User: The target is a type II toxin-antitoxin system RelE/ParE family toxin from Flavobacterium sp.

Target sequence: MYSIHWSKLAEITFSEEMDFIFEKWNQKEVDKFGLLVQNCLQSISENPKIGKNESENQVYSFVISKQTTIYFKISEIELRIDLILFWNNKKNPILLDKYLNY

Starting antibody Fv: VH: EVQLVESGGGLVQPGGSLRLSCAASGFWIELVRIHWVRQAPGKGLEWVASIKQSAGSIYYADSVKGRFTISADTSKNTAYLQMNSLRAEDTAVYYCARAPATRKMTGLDYWGQGTLVTVSS VL: DIQMTQSPSSLSASVGDRVTITCRASQSIDDELAWYQQKPGKAPKLLIYSADNLQSGVPSRFSGSRSGTDFTLTISSLQPEDFATYYCQQSYSNLLTFGQGTKVEIK

The predicted pose of the binder on its target:
């Protein structure tokens, strides 16, 4: 089993996705999205290769919903998954490249 | 439906220990901050401790620091408060409550019904 | 620690009255203040979050406001079910603090 580590950027971008859902919908939908993320992270922790390999930098992605994709790295030696960010699929993809290349 | 259920309260002698549980359903506790808040009989609300497991972030009130330990087991969706070296002034109803993950909401939106801890000879 | 000074400690009012409870922070806390209602033998219930946002399911007669470090909970027309104790709480610090409470009694 891989452990899950949250980067600061992942916490911030997750909160931004939750804020969007809260403003558009309500707290009930925020809670549902949180449970969806929980299920996705459980699957990734059991088999991180279900993620799509995105680049030479060992960055993987997993589509959580129409709105949100998670990006992460795998540390095979430490058996750890490092969450990089939660991406809003409607944002400018040039910004995504900047986050993932740093 | 969001629900928090406390358990583990009871009567204990001064110097004794108790472990409280806060079982959560309808949300994933790893992503939110879980708080323990207590209320002595006839008194106001006093914040005790909090944990946000995803951030590795724990805080304690000065009155309990060094004696109480907050933790979470995300596989059981449950938070815990280990209370050691209990004193008479720790007698209270202990509530668990959550702060939701969104930064748009800064209050404690769901509370359990509480569990009574009595510290007496 | 951030001190929350709540006033009055108790008040008596009649049904239909406008009731005002105040809470002063010992330092700036931006809008990070919540108001709770607690009835005897029950857990607190969130009324107002982020100083002036009404929680879902809370009657519109409840409102919150801020002026600097002074925060106000207002009940525009007191109802019999509003007999309770009210608490403010800051979350600007990770070390949360509550006001001492205001008991509202029906005259």

Reply: Every structure and outcome discussed here is a computational prediction rather than a measurement.

User: Numbering sequentially along each chain, the first trial is VH R103F, in CDR-H3. What happens?

Reply: Arg103 has no contacts to assign, because the starting design cannot be placed reliably on the target. The substitution ranks lower. Placement remains uncertain with phenylalanine, so no structural reason can be given.

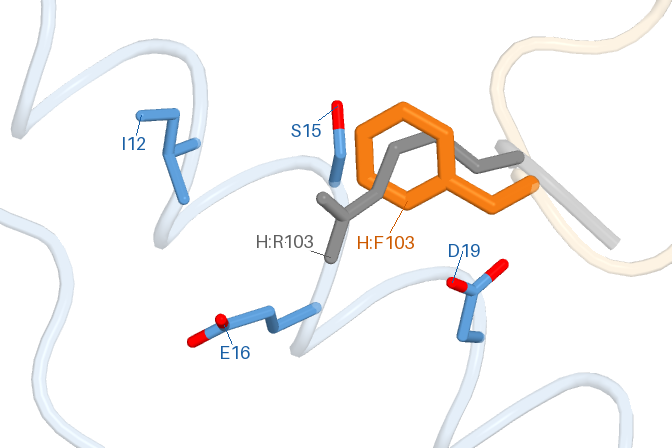
VH R103F near target Ile12, Ser15, Glu16 and Asp19, with the old side chain gray, the new one orange and target residues blue. Here and below, any dashes link polar atoms that lie close in one sampled model; some don't hold up in repeat predictions, and the text doesn't count them.

User: What about VH R103T, replacing the same arginine?

Reply: This is predicted to be advantageous and becomes the parent. The complex now has a defined arrangement, with Thr103 resting against target Asp19 and hydrogen bonding to it, including through the backbone. A small polar residue probably fits closely beside this carboxylate where arginine and phenylalanine are too bulky.

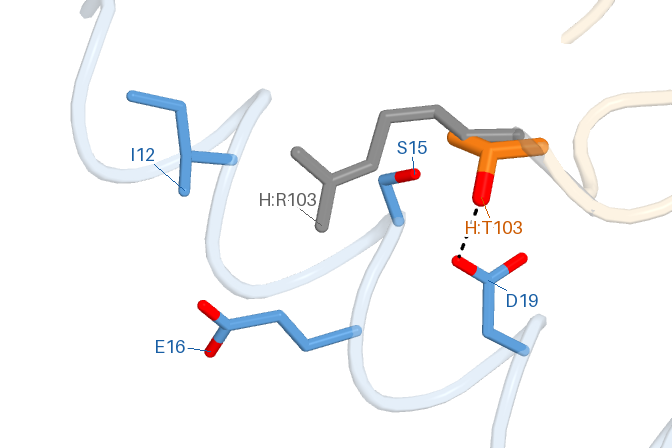
VH R103T with target Ile12, Ser15, Glu16 and Asp19.

User: VL Y49F changes a framework tyrosine that lies against target Phe22. Does the hydroxyl matter?

Reply: The substitution is predicted to be tolerated, ranking about level, so the parent stays. Phe49 only grazes Phe22, which suggests that neither the hydroxyl nor close contact here contributes much.

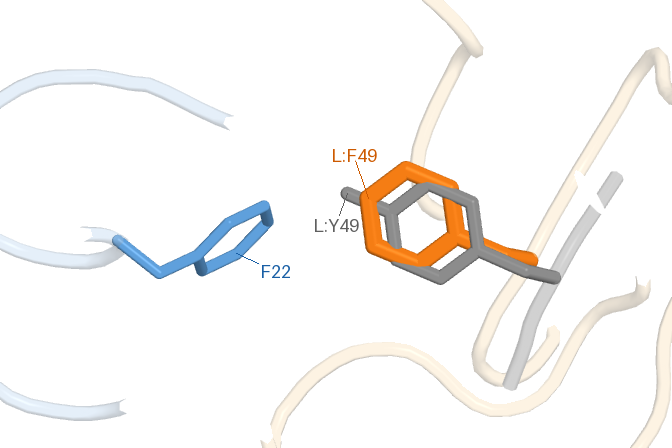
VL Y49F with target Phe22.

User: In CDR-H3, VH Lys104 lies along target Asp19, Phe22 and Glu23, forming a salt bridge with Glu23. How does K104I fare?

Reply: It ranks far lower, and the model loses any dependable placement. Lysine offers a long hydrocarbon stem and a positive tip, which suits an aromatic ring flanked by acids. Isoleucine likely lacks both the reach and the charge.

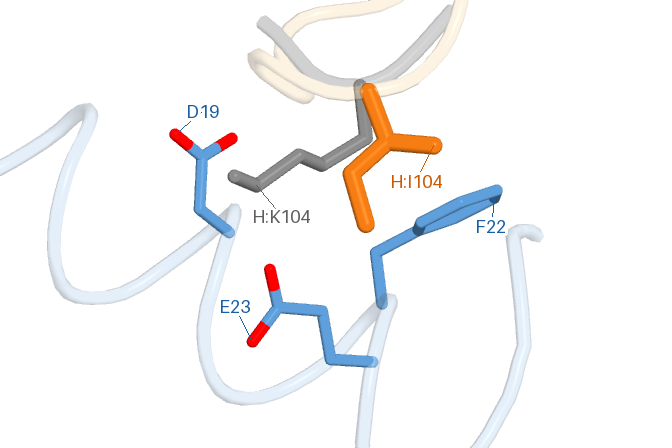
VH K104I, overlaid on the parent's pose, with target Asp19, Phe22 and Glu23.

User: And VH D109L? That CDR-H3 aspartate just brushes target Gln27.

Reply: The prediction is that it is severely damaging, with no reliable complex. Losing so faint a contact hardly explains that. An aspartate at the base of CDR-H3 often supports the loop by pairing with an arginine, so it may be working with VH Arg98.

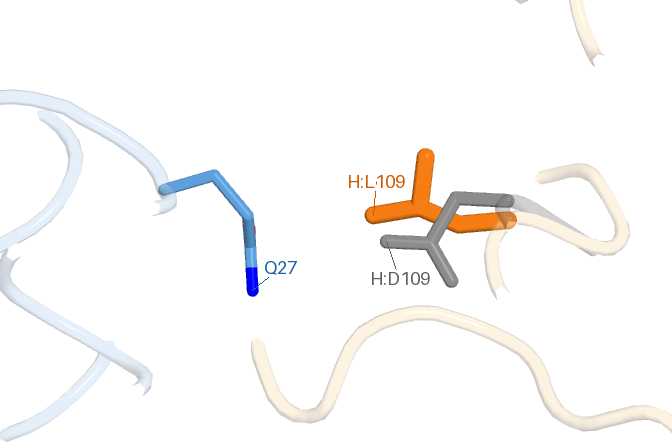
VH D109L with target Gln27.

User: VH E30F is in CDR-H1, where the glutamate touches target Trp6 and hydrogen bonds to it. What is the result?

Reply: It ranks higher and is carried forward. Phe30 sits against Trp6 without the hydrogen bond, and VH Trp28 gains contact with target Gly34. Meanwhile VH Leu31 and Ser54 leave Trp6, and VH Thr102 no longer presses on target Asp19. An aromatic partner for the indole plausibly outweighs these losses.

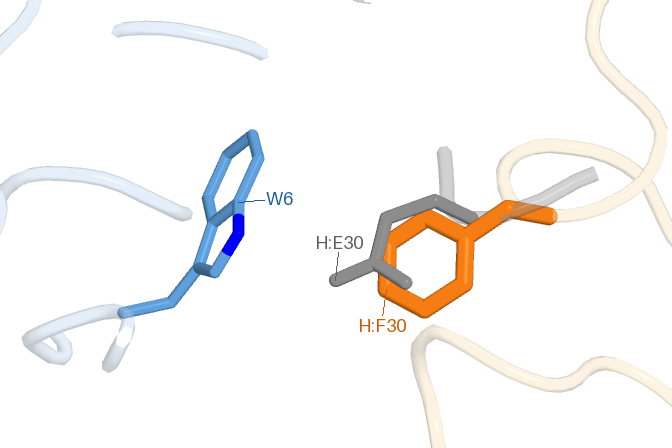
VH E30F with target Trp6.

User: VH Pro100, in CDR-H3, rests on target Gln27. What does P100W do?

Reply: It is predicted to be strongly damaging. Tryptophan still meets Gln27, but VH Thr102 loses its hydrogen bond to target Asp19 and picks up contact with Met18. Exchanging a rigid proline for a large ring probably reshapes the loop.

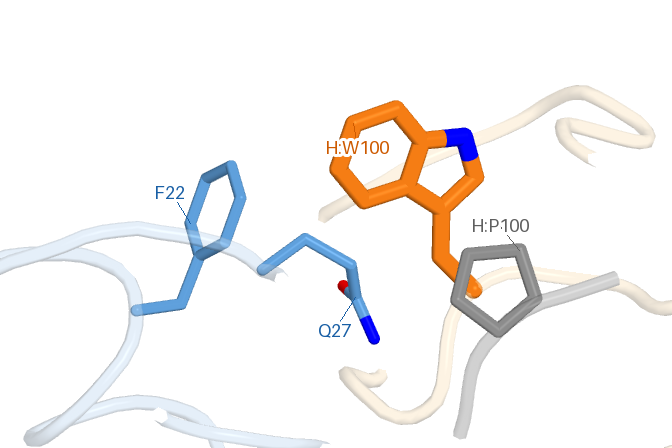
VH P100W with target Phe22 and Gln27.

User: What about VH W28N? This CDR-H1 tryptophan spans target Trp6, Gly34, Gln38 and Leu41.

Reply: The variant ranks far below the parent and cannot be positioned with confidence. Target Gly34 has no side chain, which likely leaves a shallow hollow that a broad indole can cover and a small polar asparagine cannot.

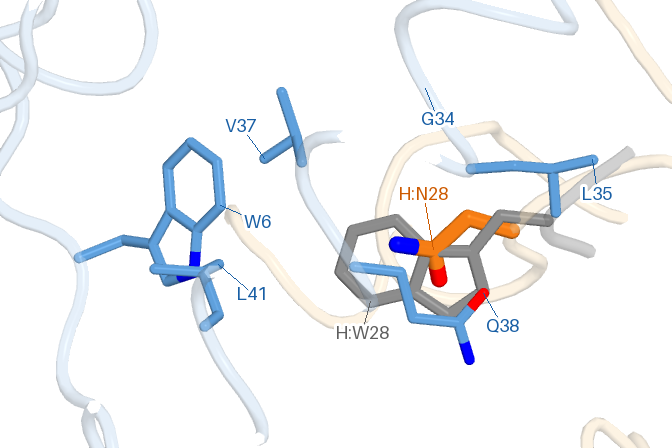
VH W28N with target Trp6, Gly34, Leu35, Val37, Gln38 and Leu41.

User: VH Arg98, at the start of CDR-H3, forms a salt bridge with target Asp31. How does R98F compare?

Reply: The predicted effect is very damaging, leaving the arrangement of the complex unresolved. Phenylalanine cannot pair with the carboxylate, and it may also remove support from the base of the loop.

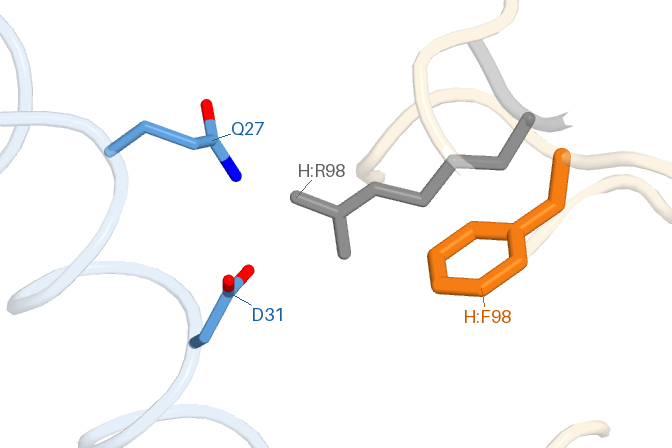
VH R98F with target Gln27 and Asp31.

User: VH D109W returns to the aspartate that skims target Gln27. What follows?

Reply: It ranks much lower. Trp109 reaches target Phe22 and Gln27, but VH Pro100 leaves Gln27, VH Ala101 leaves Met18, and VH Thr102 trades its hydrogen bond to Asp19 for contact with Met18. Together with the leucine result, this suggests that the aspartate helps hold CDR-H3 in shape.

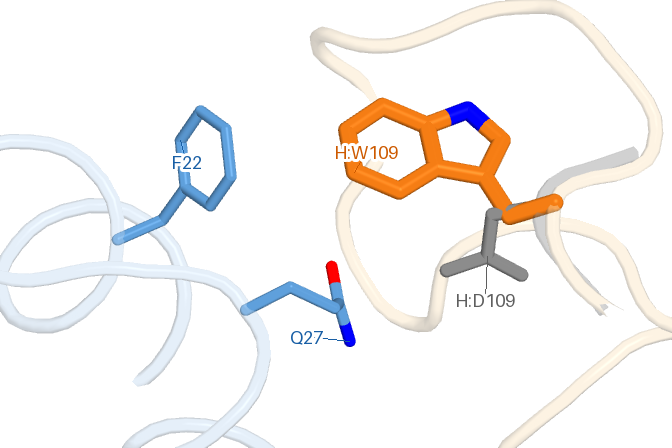
VH D109W with target Phe22 and Gln27.

User: In CDR-H3, VH Thr102 hydrogen bonds to target Asp19 and leans on Phe22. What about T102I?

Reply: This substitution is predicted to be damaging. Isoleucine touches target Met18, Phe22 and Val30 but has no hydroxyl for Asp19, and VH Lys104 loses its packing along Asp19, Phe22 and Glu23. The added hydrophobic contact apparently does not repay those losses.

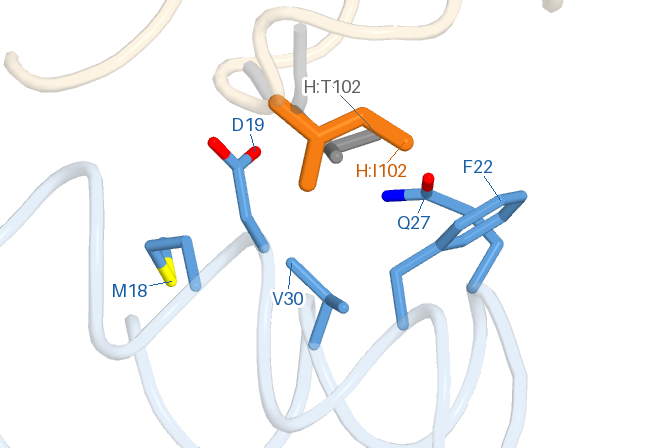
VH T102I with target Met18, Asp19, Phe22, Gln27 and Val30.

User: VH Leu31, in CDR-H1, contacts target Phe14 and Gly34. How does L31I do?

Reply: It ranks higher and becomes the parent, joining R103T and E30F. Ile31 keeps Phe14 and gives up Gly34, so the contacts alone do not explain the gain. Its branching nearer the backbone may suit the loop better.

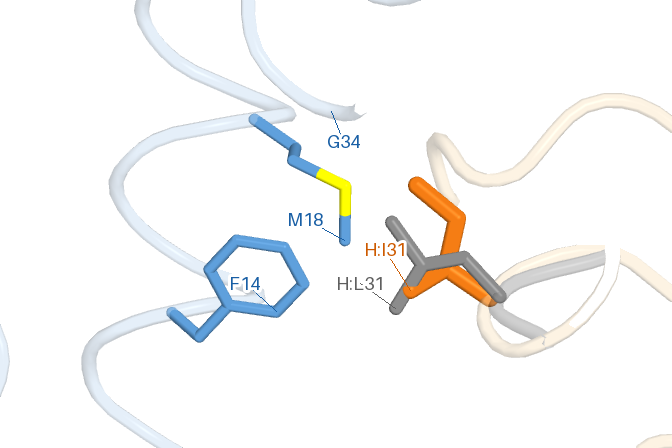
VH L31I with target Phe14, Met18 and Gly34.

User: In this parent, VH Trp28 covers target Trp6, Gly34, Val37, Gln38 and Leu41. What happens with W28Q?

Reply: The model finds it highly damaging. Glutamine retains only Trp6 and Leu41, and the antibody shifts, with VH Phe27 leaving target Asp31 and VH Pro100 leaving Gln27. The indole therefore seems to help seat both loops.

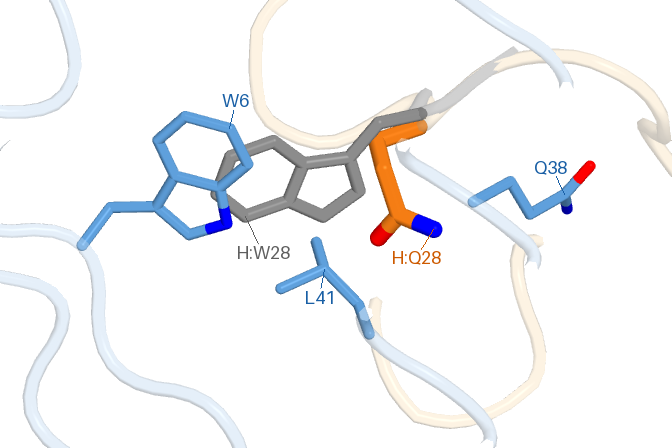
VH W28Q with target Trp6, Gln38 and Leu41, the parent overlaid on the variant's pose.

User: And VH W28G, which removes that side chain altogether?

Reply: It ranks far lower. Gly28 makes only glancing contact with target Leu35 and Gln38. VH Ile29 and Phe30 gain backbone hydrogen bonds to Gln38, and Phe30 also rests against it, but these apparently cannot replace the surface tryptophan covered.

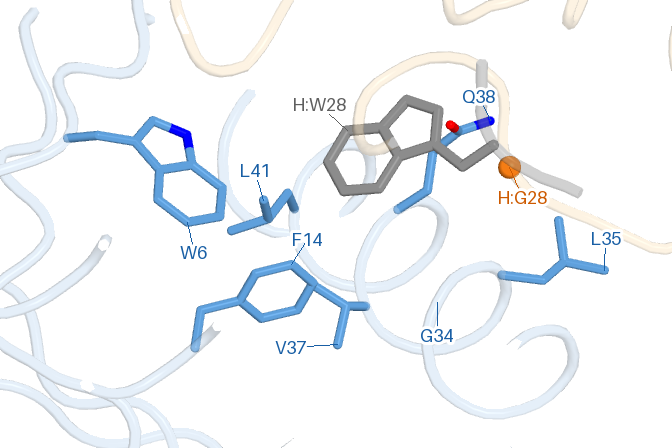
VH W28G with target Trp6, Phe14, Gly34, Leu35, Val37, Gln38 and Leu41.

User: VH K104F replaces the lysine that runs past target Asp19 and Phe22 to pair with Glu23. What is the outcome?

Reply: It is predicted to be damaging. Phenylalanine touches the same residues without the salt bridge, while VH Thr102 loses its hydrogen bond to target Asp19 and gains contact with Val30. Since both hydrophobic replacements rank lower, the positive charge probably matters.

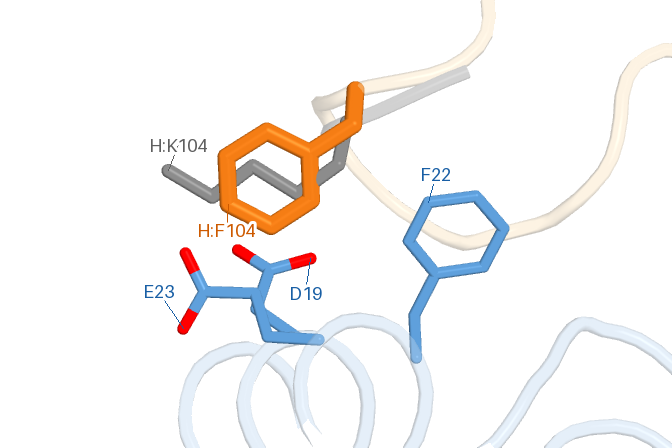
VH K104F with target Asp19, Phe22 and Glu23.

User: What of VH R98W, at the arginine paired with target Asp31?

Reply: It falls far lower in the ranking and yields no trustworthy placement. As with phenylalanine, an uncharged ring seems unable to stand in for arginine, though the roles of charge and shape are not separated.

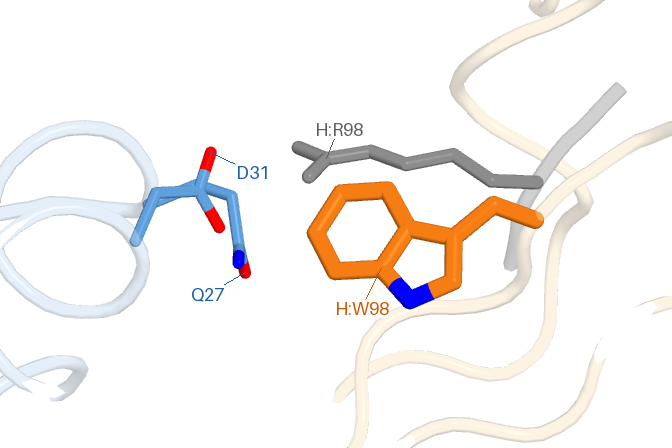
VH R98W with target Gln27 and Asp31.

User: VH W28F puts a different ring on the patch formed by target Trp6, Gly34, Val37, Gln38 and Leu41. How does it rank?

Reply: It ranks lower, though less steeply than the other replacements here. Phe28 keeps Gly34 and Gln38 but misses Trp6, Val37 and Leu41, while VH Ile31 gains contact with Trp6. The smaller ring likely does only part of the indole's job.

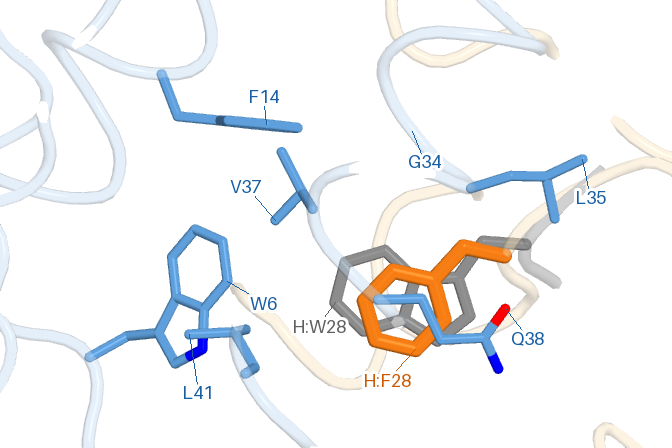
VH W28F with target Trp6, Phe14, Gly34, Leu35, Val37, Gln38 and Leu41.

User: Which design is best overall?

Reply: The one carrying VH E30F+L31I+R103T. It ranks far higher than the start and has a confidently predicted interface.

Final sequence: VH: EVQLVESGGGLVQPGGSLRLSCAASGFWIFIVRIHWVRQAPGKGLEWVASIKQSAGSIYYADSVKGRFTISADTSKNTAYLQMNSLRAEDTAVYYCARAPATTKMTGLDYWGQGTLVTVSS VL: DIQMTQSPSSLSASVGDRVTITCRASQSIDDELAWYQQKPGKAPKLLIYSADNLQSGVPSRFSGSRSGTDFTLTISSLQPEDFATYYCQQSYSNLLTFGQGTKVEIK

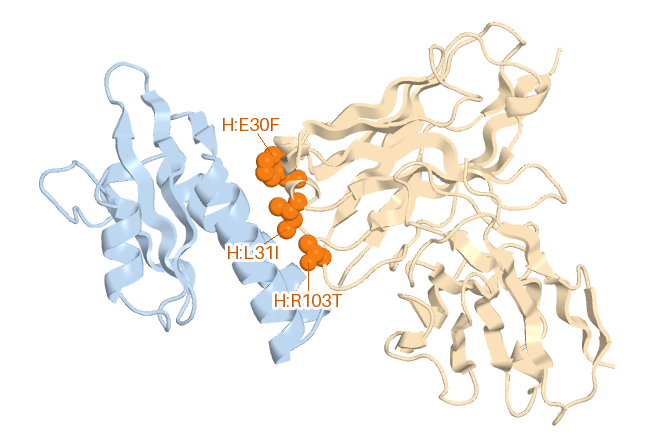
The whole final complex, with the target pale blue, the binder pale orange and side chains that differ from the start as orange spheres.

User: What does this target want from a binder?

Reply: The predictions favor hydrophobic side chains in CDR-H1 and well-placed polar ones in CDR-H3, on a mostly helical surface. VH position 28 wants tryptophan to span target Trp6, Gly34, Val37, Gln38 and Leu41. Beside it, the preferred residues are phenylalanine at VH 30 against target Trp6 and isoleucine at VH 31 against Phe14.

The target's acids call for matching partners: VH Arg98 for Asp31, VH Lys104 for Glu23, and the small hydroxyl-bearing VH Thr102 and Thr103 for Asp19. VH Pro100 and Asp109 are best kept, probably for loop shape. VH Phe27, Ala101 and Met105 add contact but were not varied, and VL 49 accepts either tyrosine or phenylalanine.

The predictions argue against shrinking VH Trp28, replacing the charged or hydrogen-bonding CDR-H3 residues with hydrophobic ones, and adding bulky rings to that loop, even where they reach more of the target.